# Nanobody replacements against a Paenibacillaceae glyoxalase-family protein

The surface covered by this nanobody was a patch of largely hydrophobic strands, bordered by loops carrying aromatic residues, a methionine and a lysine. It belonged to a glyoxalase/bleomycin resistance protein/dioxygenase from Paenibacillaceae. Nothing was measured in a laboratory: every structure and every verdict came from computational prediction.

Target sequence: MNEQPQGQEASKPSSPIKSKIGSVFVPVKDIERARSWYCKVLGLNEADCEILFGHLCPLPMEGTGILLDMMPMWGGDKPGGPPSIETPAFMLMTGNLQGSFDYLKELGAEFVTEIENNHWFVVKDPDGNKLMICGERE

Starting nanobody: EVQLVESGGGLVQPGRSLTLSCAASGFTISPYIMGWYRQAPGKQRELVAAIGSSYGIYADSVKGRFTISRDNAKNSIYLQMNSLRPEDTALYYCAALTFNGNGPDFYWGQGTQVTVSS

Predicted starting complex, target first:
Amino acid sequence: MNEQPQGQEASKPSSPIKSKIGSVFVPVKDIERARSWYCKVLGLNEADCEILFGHLCPLPMEGTGILLDMMPMWGGDKPGGPPSIETPAFMLMTGNLQGSFDYLKELGAEFVTEIENNHWFVVKDPDGNKLMICGERE
Amino acid sequence: EVQLVESGGGLVQPGRSLTLSCAASGFTISPYIMGWYRQAPGKQRELVAAIGSSYGIYADSVKGRFTISRDNAKNSIYLQMNSLRPEDTALYYCAALTFNGNGPDFYWGQGTQVTVSS
């Protein structure tokens, strides 16, 4: 009698797409202004955030990367620039939710919400992208 | 192994032309952003030109004088440099953005020297 159960993996779909996010694109209208703002918000050095190919700026994130991008193929070549993120699409984490709220208020960020459920709030970046800041417990 | 190998640099007089070439290996260039950067002594590296699948970008200082092109069959990009000026003197780098493994990968060649002087 064999004691090696092998049936569970046979039941899940096979896909060549990895269950992993490489990077998140954030559409911006002014790449240098955006770099400056994100570096202030995330505590990054601009020297570590090189603008590449005239329209891309990778941010040195822990885990999933952020790519600021002027989106030349997706409306960035038009007078209004690329569309912004109209609903939050990802969370930026903090160990100090109230401190983060106060910090962004001092930076003059535009707030979409107050602190909700003692858990998160939403701000806009200078290009109108809605960003969720999410607190960690403990 | 991804490699970018530049060639075509040299010493030329002002007003003359040069063509730079960059041969890529270890990936197929056609879906990716490719470009040329340059770095003059004591200055930061700057974008000269970039070429994507359906767009091109040029630094203001080279518009009308330089043309970037790609030949996907030869897995290569080129920079045609016309009406060269002394301020074009720099080490010219081929550059690529690919997406291998866990996201964007940025590659640079070793560079080819362009010197414009009388």

Numbering is sequential along each chain and follows no antibody scheme. Residues belong to the binder unless marked as the target's.

At the start, Ile33, Tyr37, Leu47, Ala50, Ala95 and Leu97 surrounded target Phe53, with Tyr37 hydrogen-bonded to its backbone. CDR2 covered target His55, Pro72 and Met73, while CDR3 reached target Lys20, Leu52, Pro58 and Leu67. Each round modified the best design so far, the incumbent, and was judged against it.

## Round 1: glycine 101 to glutamate

With glycine 101 to glutamate in CDR3, predicted binding stayed put. Glycine had grazed target Lys18, and glutamate found no lasting partner. The pose shifted: Tyr55 lost target His55 and Met73, while Ile33 picked up both and Ser53 met the methionine, perhaps in compensation. The starting design remained the incumbent.

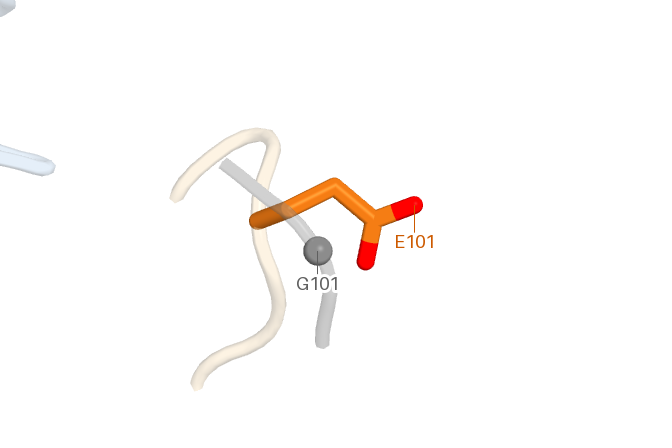
Glycine 101 to glutamate, with the old residue gray and the new orange; target residues, blue in close-ups, are too distant to appear here. The close-ups each come from a single predicted structure, whose polar contacts are dashed; only those that persist from model to model count as bonds in the text.

## Round 2: phenylalanine 106 to tyrosine

The modelled interaction was essentially unaffected by phenylalanine 106 to tyrosine, which was not kept. This CDR3 ring stayed against target Leu52 and exchanged target Pro58 for Phe53, apparently an even trade.

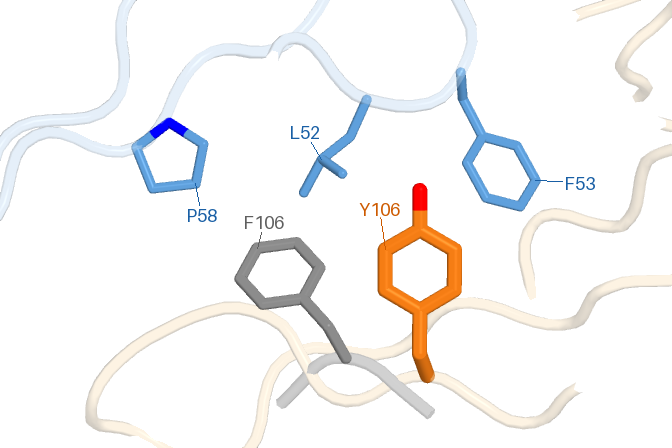
Phenylalanine 106 to tyrosine, with target Leu52, Phe53 and Pro58.

## Round 3: phenylalanine 106 to leucine

The computed verdict on phenylalanine 106 to leucine was beneficial, and the variant became the incumbent. Leucine rested on target Phe53 instead of Leu52 and Pro58. Elsewhere, Phe99 gained target Leu67, and Asn102 lost its hydrogen bond to target Lys20. Tyrosine had also reached target Phe53, so leucine's smaller size may have mattered more, letting CDR3 settle differently.

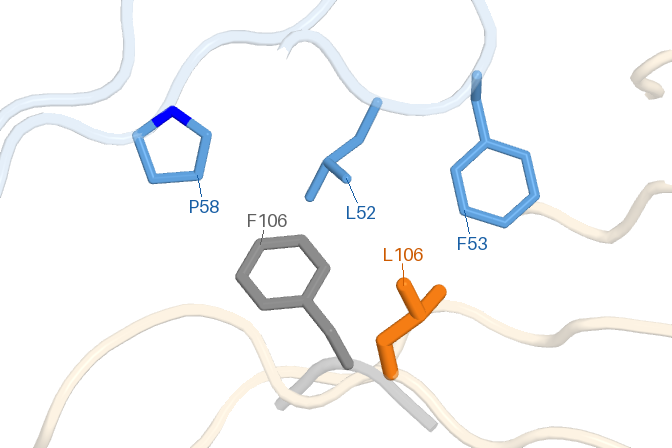
Phenylalanine 106 to leucine, with target Leu52, Phe53 and Pro58.

## Round 4: serine 54 to arginine, leucine 106 to phenylalanine

Serine 54 to arginine with leucine 106 to phenylalanine left the predicted hold far looser. Ser54 in CDR2 had brushed target Met73, and Leu106 had lain against target Phe53. The variant could not be placed reliably, so no new contacts were available to apportion the loss.

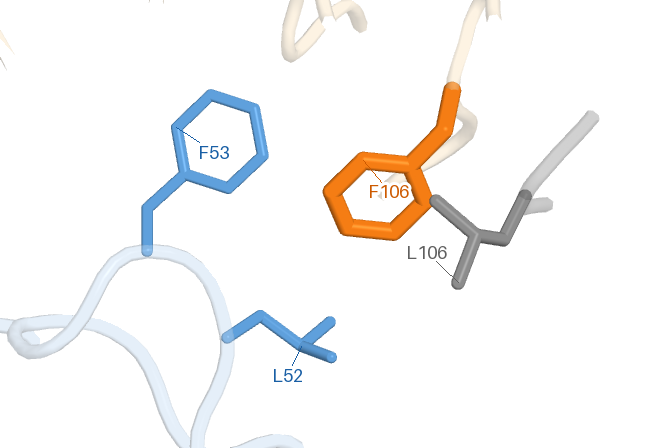
Leucine 106 to phenylalanine, with target Leu52 and Phe53.

## Round 5: serine 54 to valine

With serine 54 to valine alone, predicted binding fell sharply. No dependable pose emerged, although serine had only skimmed target Met73. The CDR2 loop may have needed a small or polar residue here to keep its shape, which would also fit the arginine variant.

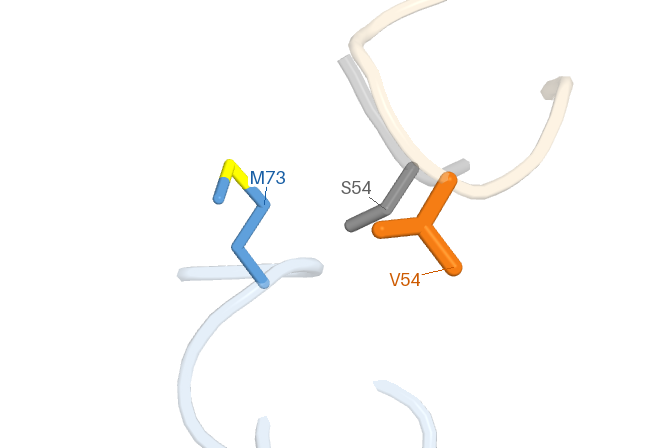
Serine 54 to valine, laid onto the earlier pose, with target Met73.

## Round 6: tyrosine 55 to methionine

The modelled interaction suffered with tyrosine 55 to methionine. This CDR2 tyrosine had hydrogen-bonded to target His55 and lain against target His55, Pro72 and Met73. Methionine met target Asp77 instead. Ile33 and Ser53 took over part of the vacated surface, but apparently could not substitute for the ring and its hydroxyl.

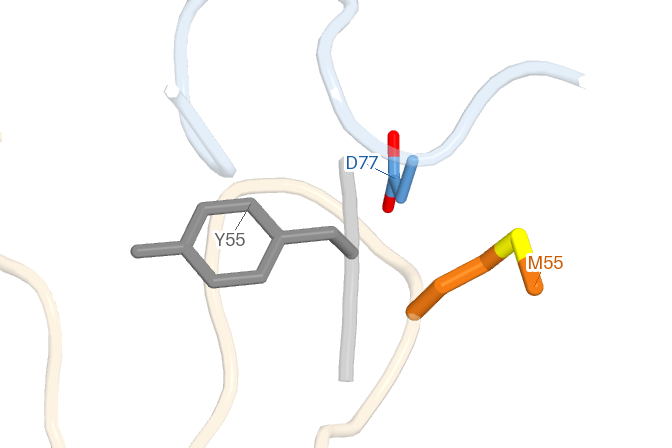
Tyrosine 55 to methionine beside target Asp77, with the old binder laid onto the new pose.

## Round 7: proline 104 to valine

Proline 104 to valine was predicted to be beneficial and joined Leu106 in the incumbent. Proline had touched target Pro58 and Leu67, and valine kept only the former. However, Leu97 gained target Leu52 and Leu56, and Asn102 hydrogen-bonded to the backbone of target Gly63. Removing proline's backbone constraint plausibly helped the rest of CDR3 fit.

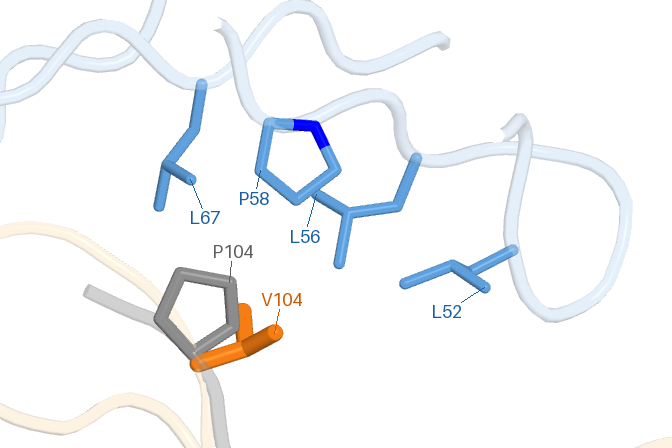
Proline 104 to valine, with target Leu52, Leu56, Pro58 and Leu67.

## Round 8: serine 53 to leucine, glycine 101 to tyrosine

Serine 53 to leucine with glycine 101 to tyrosine left the expected hold about as it was, and neither was kept. Leu53 lost serine's faint contact with target Met73. Where glycine had skirted target Gly22 and Ser23, Tyr101 hydrogen-bonded to target Lys18 and leaned on target Lys20. Possibly offsetting this, Asn102 let go of target Ser23, Gly63 and Thr64.

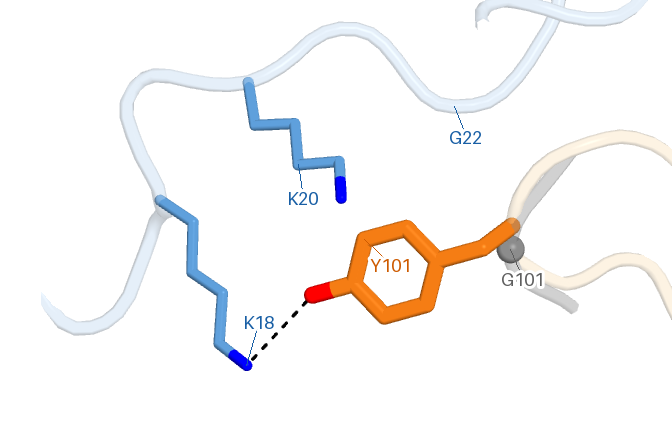
Glycine 101 to tyrosine, with target Lys18, Lys20 and Gly22.

## Round 9: tyrosine 55 to tryptophan, glycine 103 to leucine

With tyrosine 55 to tryptophan and glycine 103 to leucine, predicted binding dropped steeply. Tryptophan retained tyrosine's packing partners but lacked the hydrogen bond to target His55. Gly103 had lain near target Ser23 and Leu67, whereas leucine made no stable contact. Asn102 also lost target Ser23 and Thr64, and Leu106 lost target Leu52. Either the missing hydroxyl or a distorted CDR3 could have contributed.

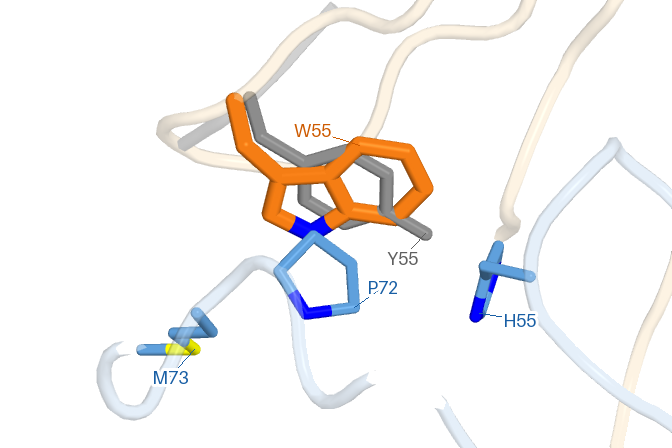
Tyrosine 55 to tryptophan, with target His55, Pro72 and Met73.

## Round 10: glycine 101 to glutamate

The modelled interaction was little affected by glycine 101 to glutamate, and the incumbent stood. This time, glycine's marginal contacts with target Gly22 and Ser23 gave way to a salt bridge with target Lys20. Asn102 meanwhile lost target Ser23, Gly63 and Thr64, which may have cancelled the benefit of pairing the charges.

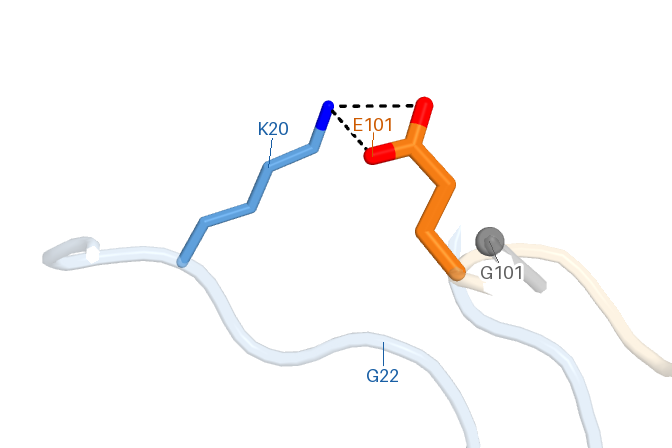
Glycine 101 to glutamate, with target Lys20 and Gly22.

## Round 11: leucine 106 to phenylalanine

The computed verdict on leucine 106 to phenylalanine was detrimental, in agreement with round 3. Both side chains contacted target Leu52 and Phe53. Asn102 lost its backbone hydrogen bond to target Ser23, but it had also done so in neutral rounds, so the contacts explained little.

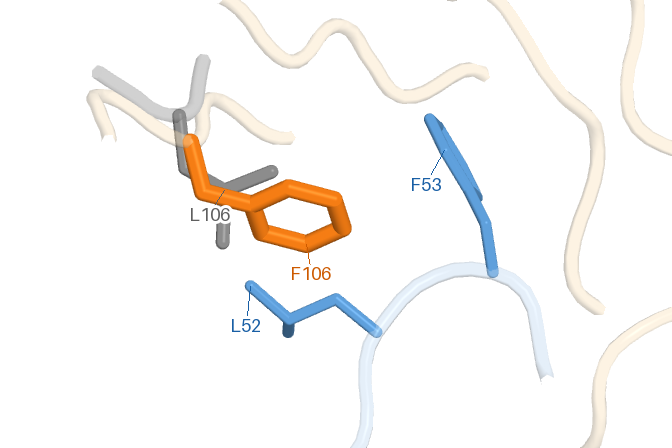
Leucine 106 to phenylalanine, with target Leu52 and Phe53.

## Round 12: serine 53 to glycine

Serine 53 to glycine left the predicted hold much as it was, and serine was retained. Only a glancing contact with target Met73 disappeared, suggesting that this CDR2 side chain contributed little.

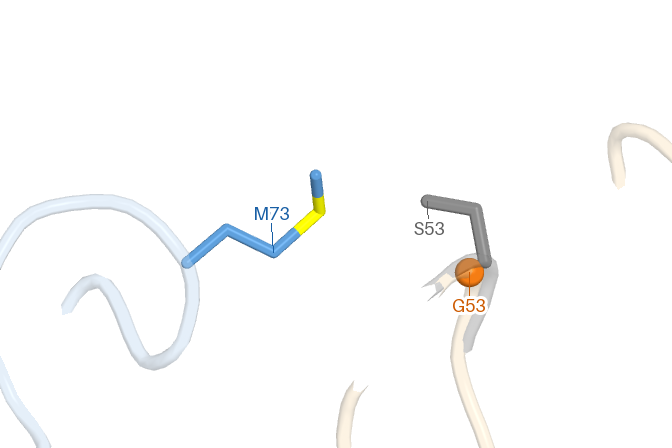
Serine 53 to glycine, with target Met73.

## Round 13: leucine 97 to isoleucine

With leucine 97 to isoleucine, expected binding stayed level, so leucine remained. Both isomers touched target Leu52, Phe53 and Leu56. Hydrophobic bulk seemed to matter more than branching at this CDR3 position.

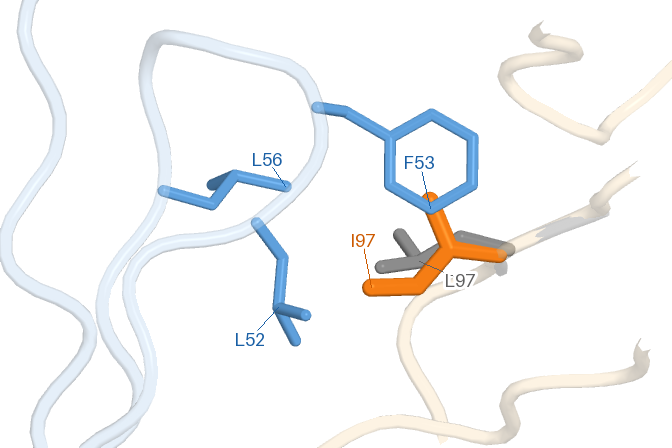
Leucine 97 to isoleucine, with target Leu52, Phe53 and Leu56.

## Round 14: alanine 96 to phenylalanine, phenylalanine 99 to methionine

With alanine 96 to phenylalanine and phenylalanine 99 to methionine, both in CDR3, the modelled interaction suffered. Position 96 only grazed target Phe53 before and after. Phe99 had spanned target Phe25, Leu56 and Leu67, while methionine reached only the last. Thinner coverage of these strands was a plausible cause, though neither replacement was tested alone.

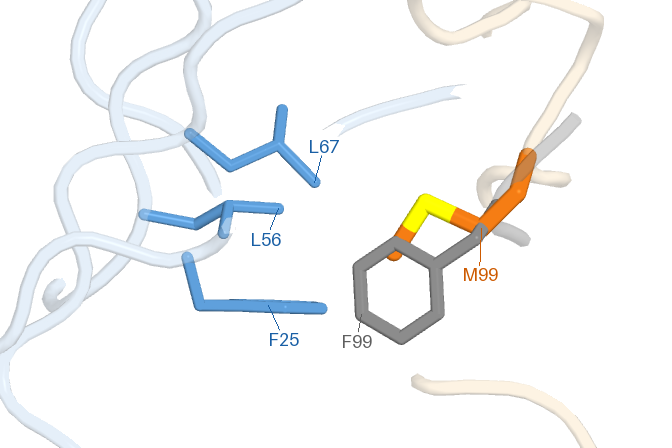
Phenylalanine 99 to methionine, with target Phe25, Leu56 and Leu67.

## Round 15: glycine 35 to tyrosine

Glycine 35 to tyrosine was predicted to be severely detrimental. This CDR1 glycine had sat just within reach of target Phe53, and the variant yielded no trustworthy pose. Tyrosine probably filled space that the target's ring needed.

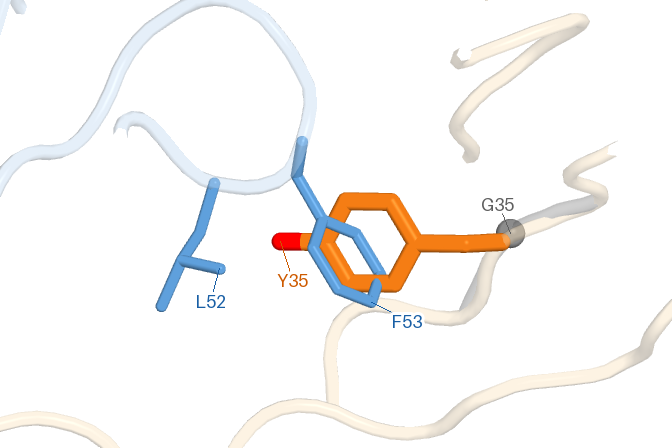
Glycine 35 to tyrosine, laid onto the earlier pose, with target Leu52 and Phe53.

## Round 16: asparagine 100 to valine, glycine 101 to glutamate

Asparagine 100 to valine with glycine 101 to glutamate left the predicted hold tighter, and both were kept. Asn100 had lacked a steady partner, and valine just brushed target Ser23. Glu101 again traded glycine's faint contacts for the salt bridge with target Lys20.

Asn102 lost target Ser23 and Thr64 as in round 10, but now kept its bond to target Gly63 and gained a backbone-to-backbone hydrogen bond with target Gly22. Since glutamate alone had been neutral, valine may have helped the loop accommodate the salt bridge, though it was never tried by itself.

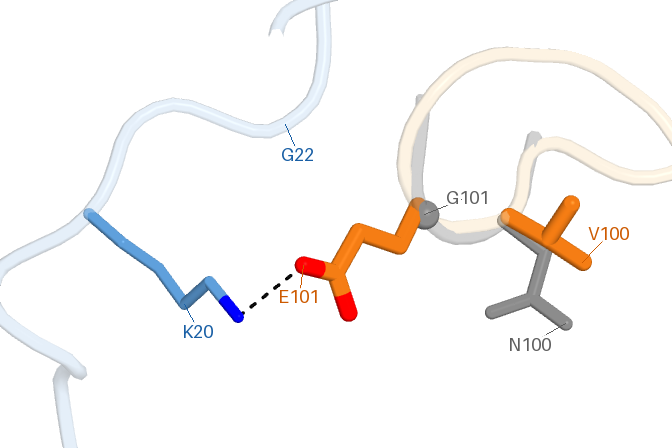
Asparagine 100 to valine and glycine 101 to glutamate, with target Lys20 and Gly22.

## The resulting design and what the target wanted

The round 16 variant was the best overall, carrying Val100, Glu101, Val104 and Leu106. Its interface was confidently modelled, and its predicted binding ranked far above that of the start.

Final nanobody: EVQLVESGGGLVQPGRSLTLSCAASGFTISPYIMGWYRQAPGKQRELVAAIGSSYGIYADSVKGRFTISRDNAKNSIYLQMNSLRPEDTALYYCAALTFVENGVDLYWGQGTQVTVSS

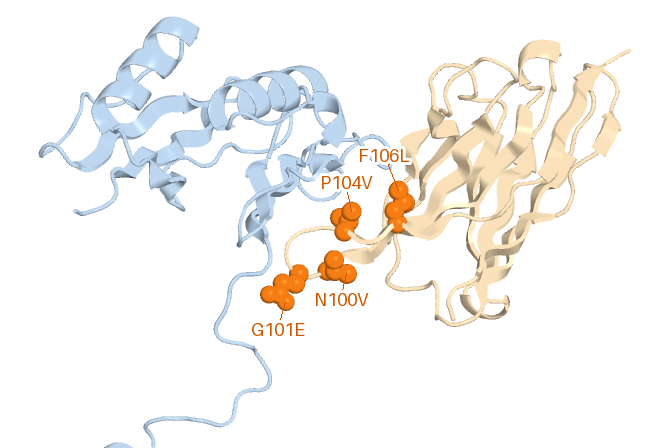
The final complex, with the target pale blue, the binder pale orange and side chains that differ from the start as orange spheres.

The predictions favored a hydrophobic pocket around target Phe53, lined by Ile33, Tyr37, Leu47, Ala50, Ala95 and Leu97, with glycine at 35 leaving room. Isoleucine served about equally at 97, and leucine was preferred to an aromatic ring at 106. In CDR2, they favored serine at 54 and a tyrosine at 55 that could both pack against and hydrogen-bond to target His55, while position 53 was tolerant.

Over the strands, the best models had aromatic Phe99 and valine rather than proline at 104. Acidic Glu101 faced target Lys20 but brought a gain only alongside Val100, while Asn102 and Gly103 supplied hydrogen bonds.

The predictions argued against tyrosine at 35, valine at 54 and methionine at 55. Arg54, Trp55, Phe96, Met99 and Leu103 also warranted caution, although each was seen only as half of a losing pair.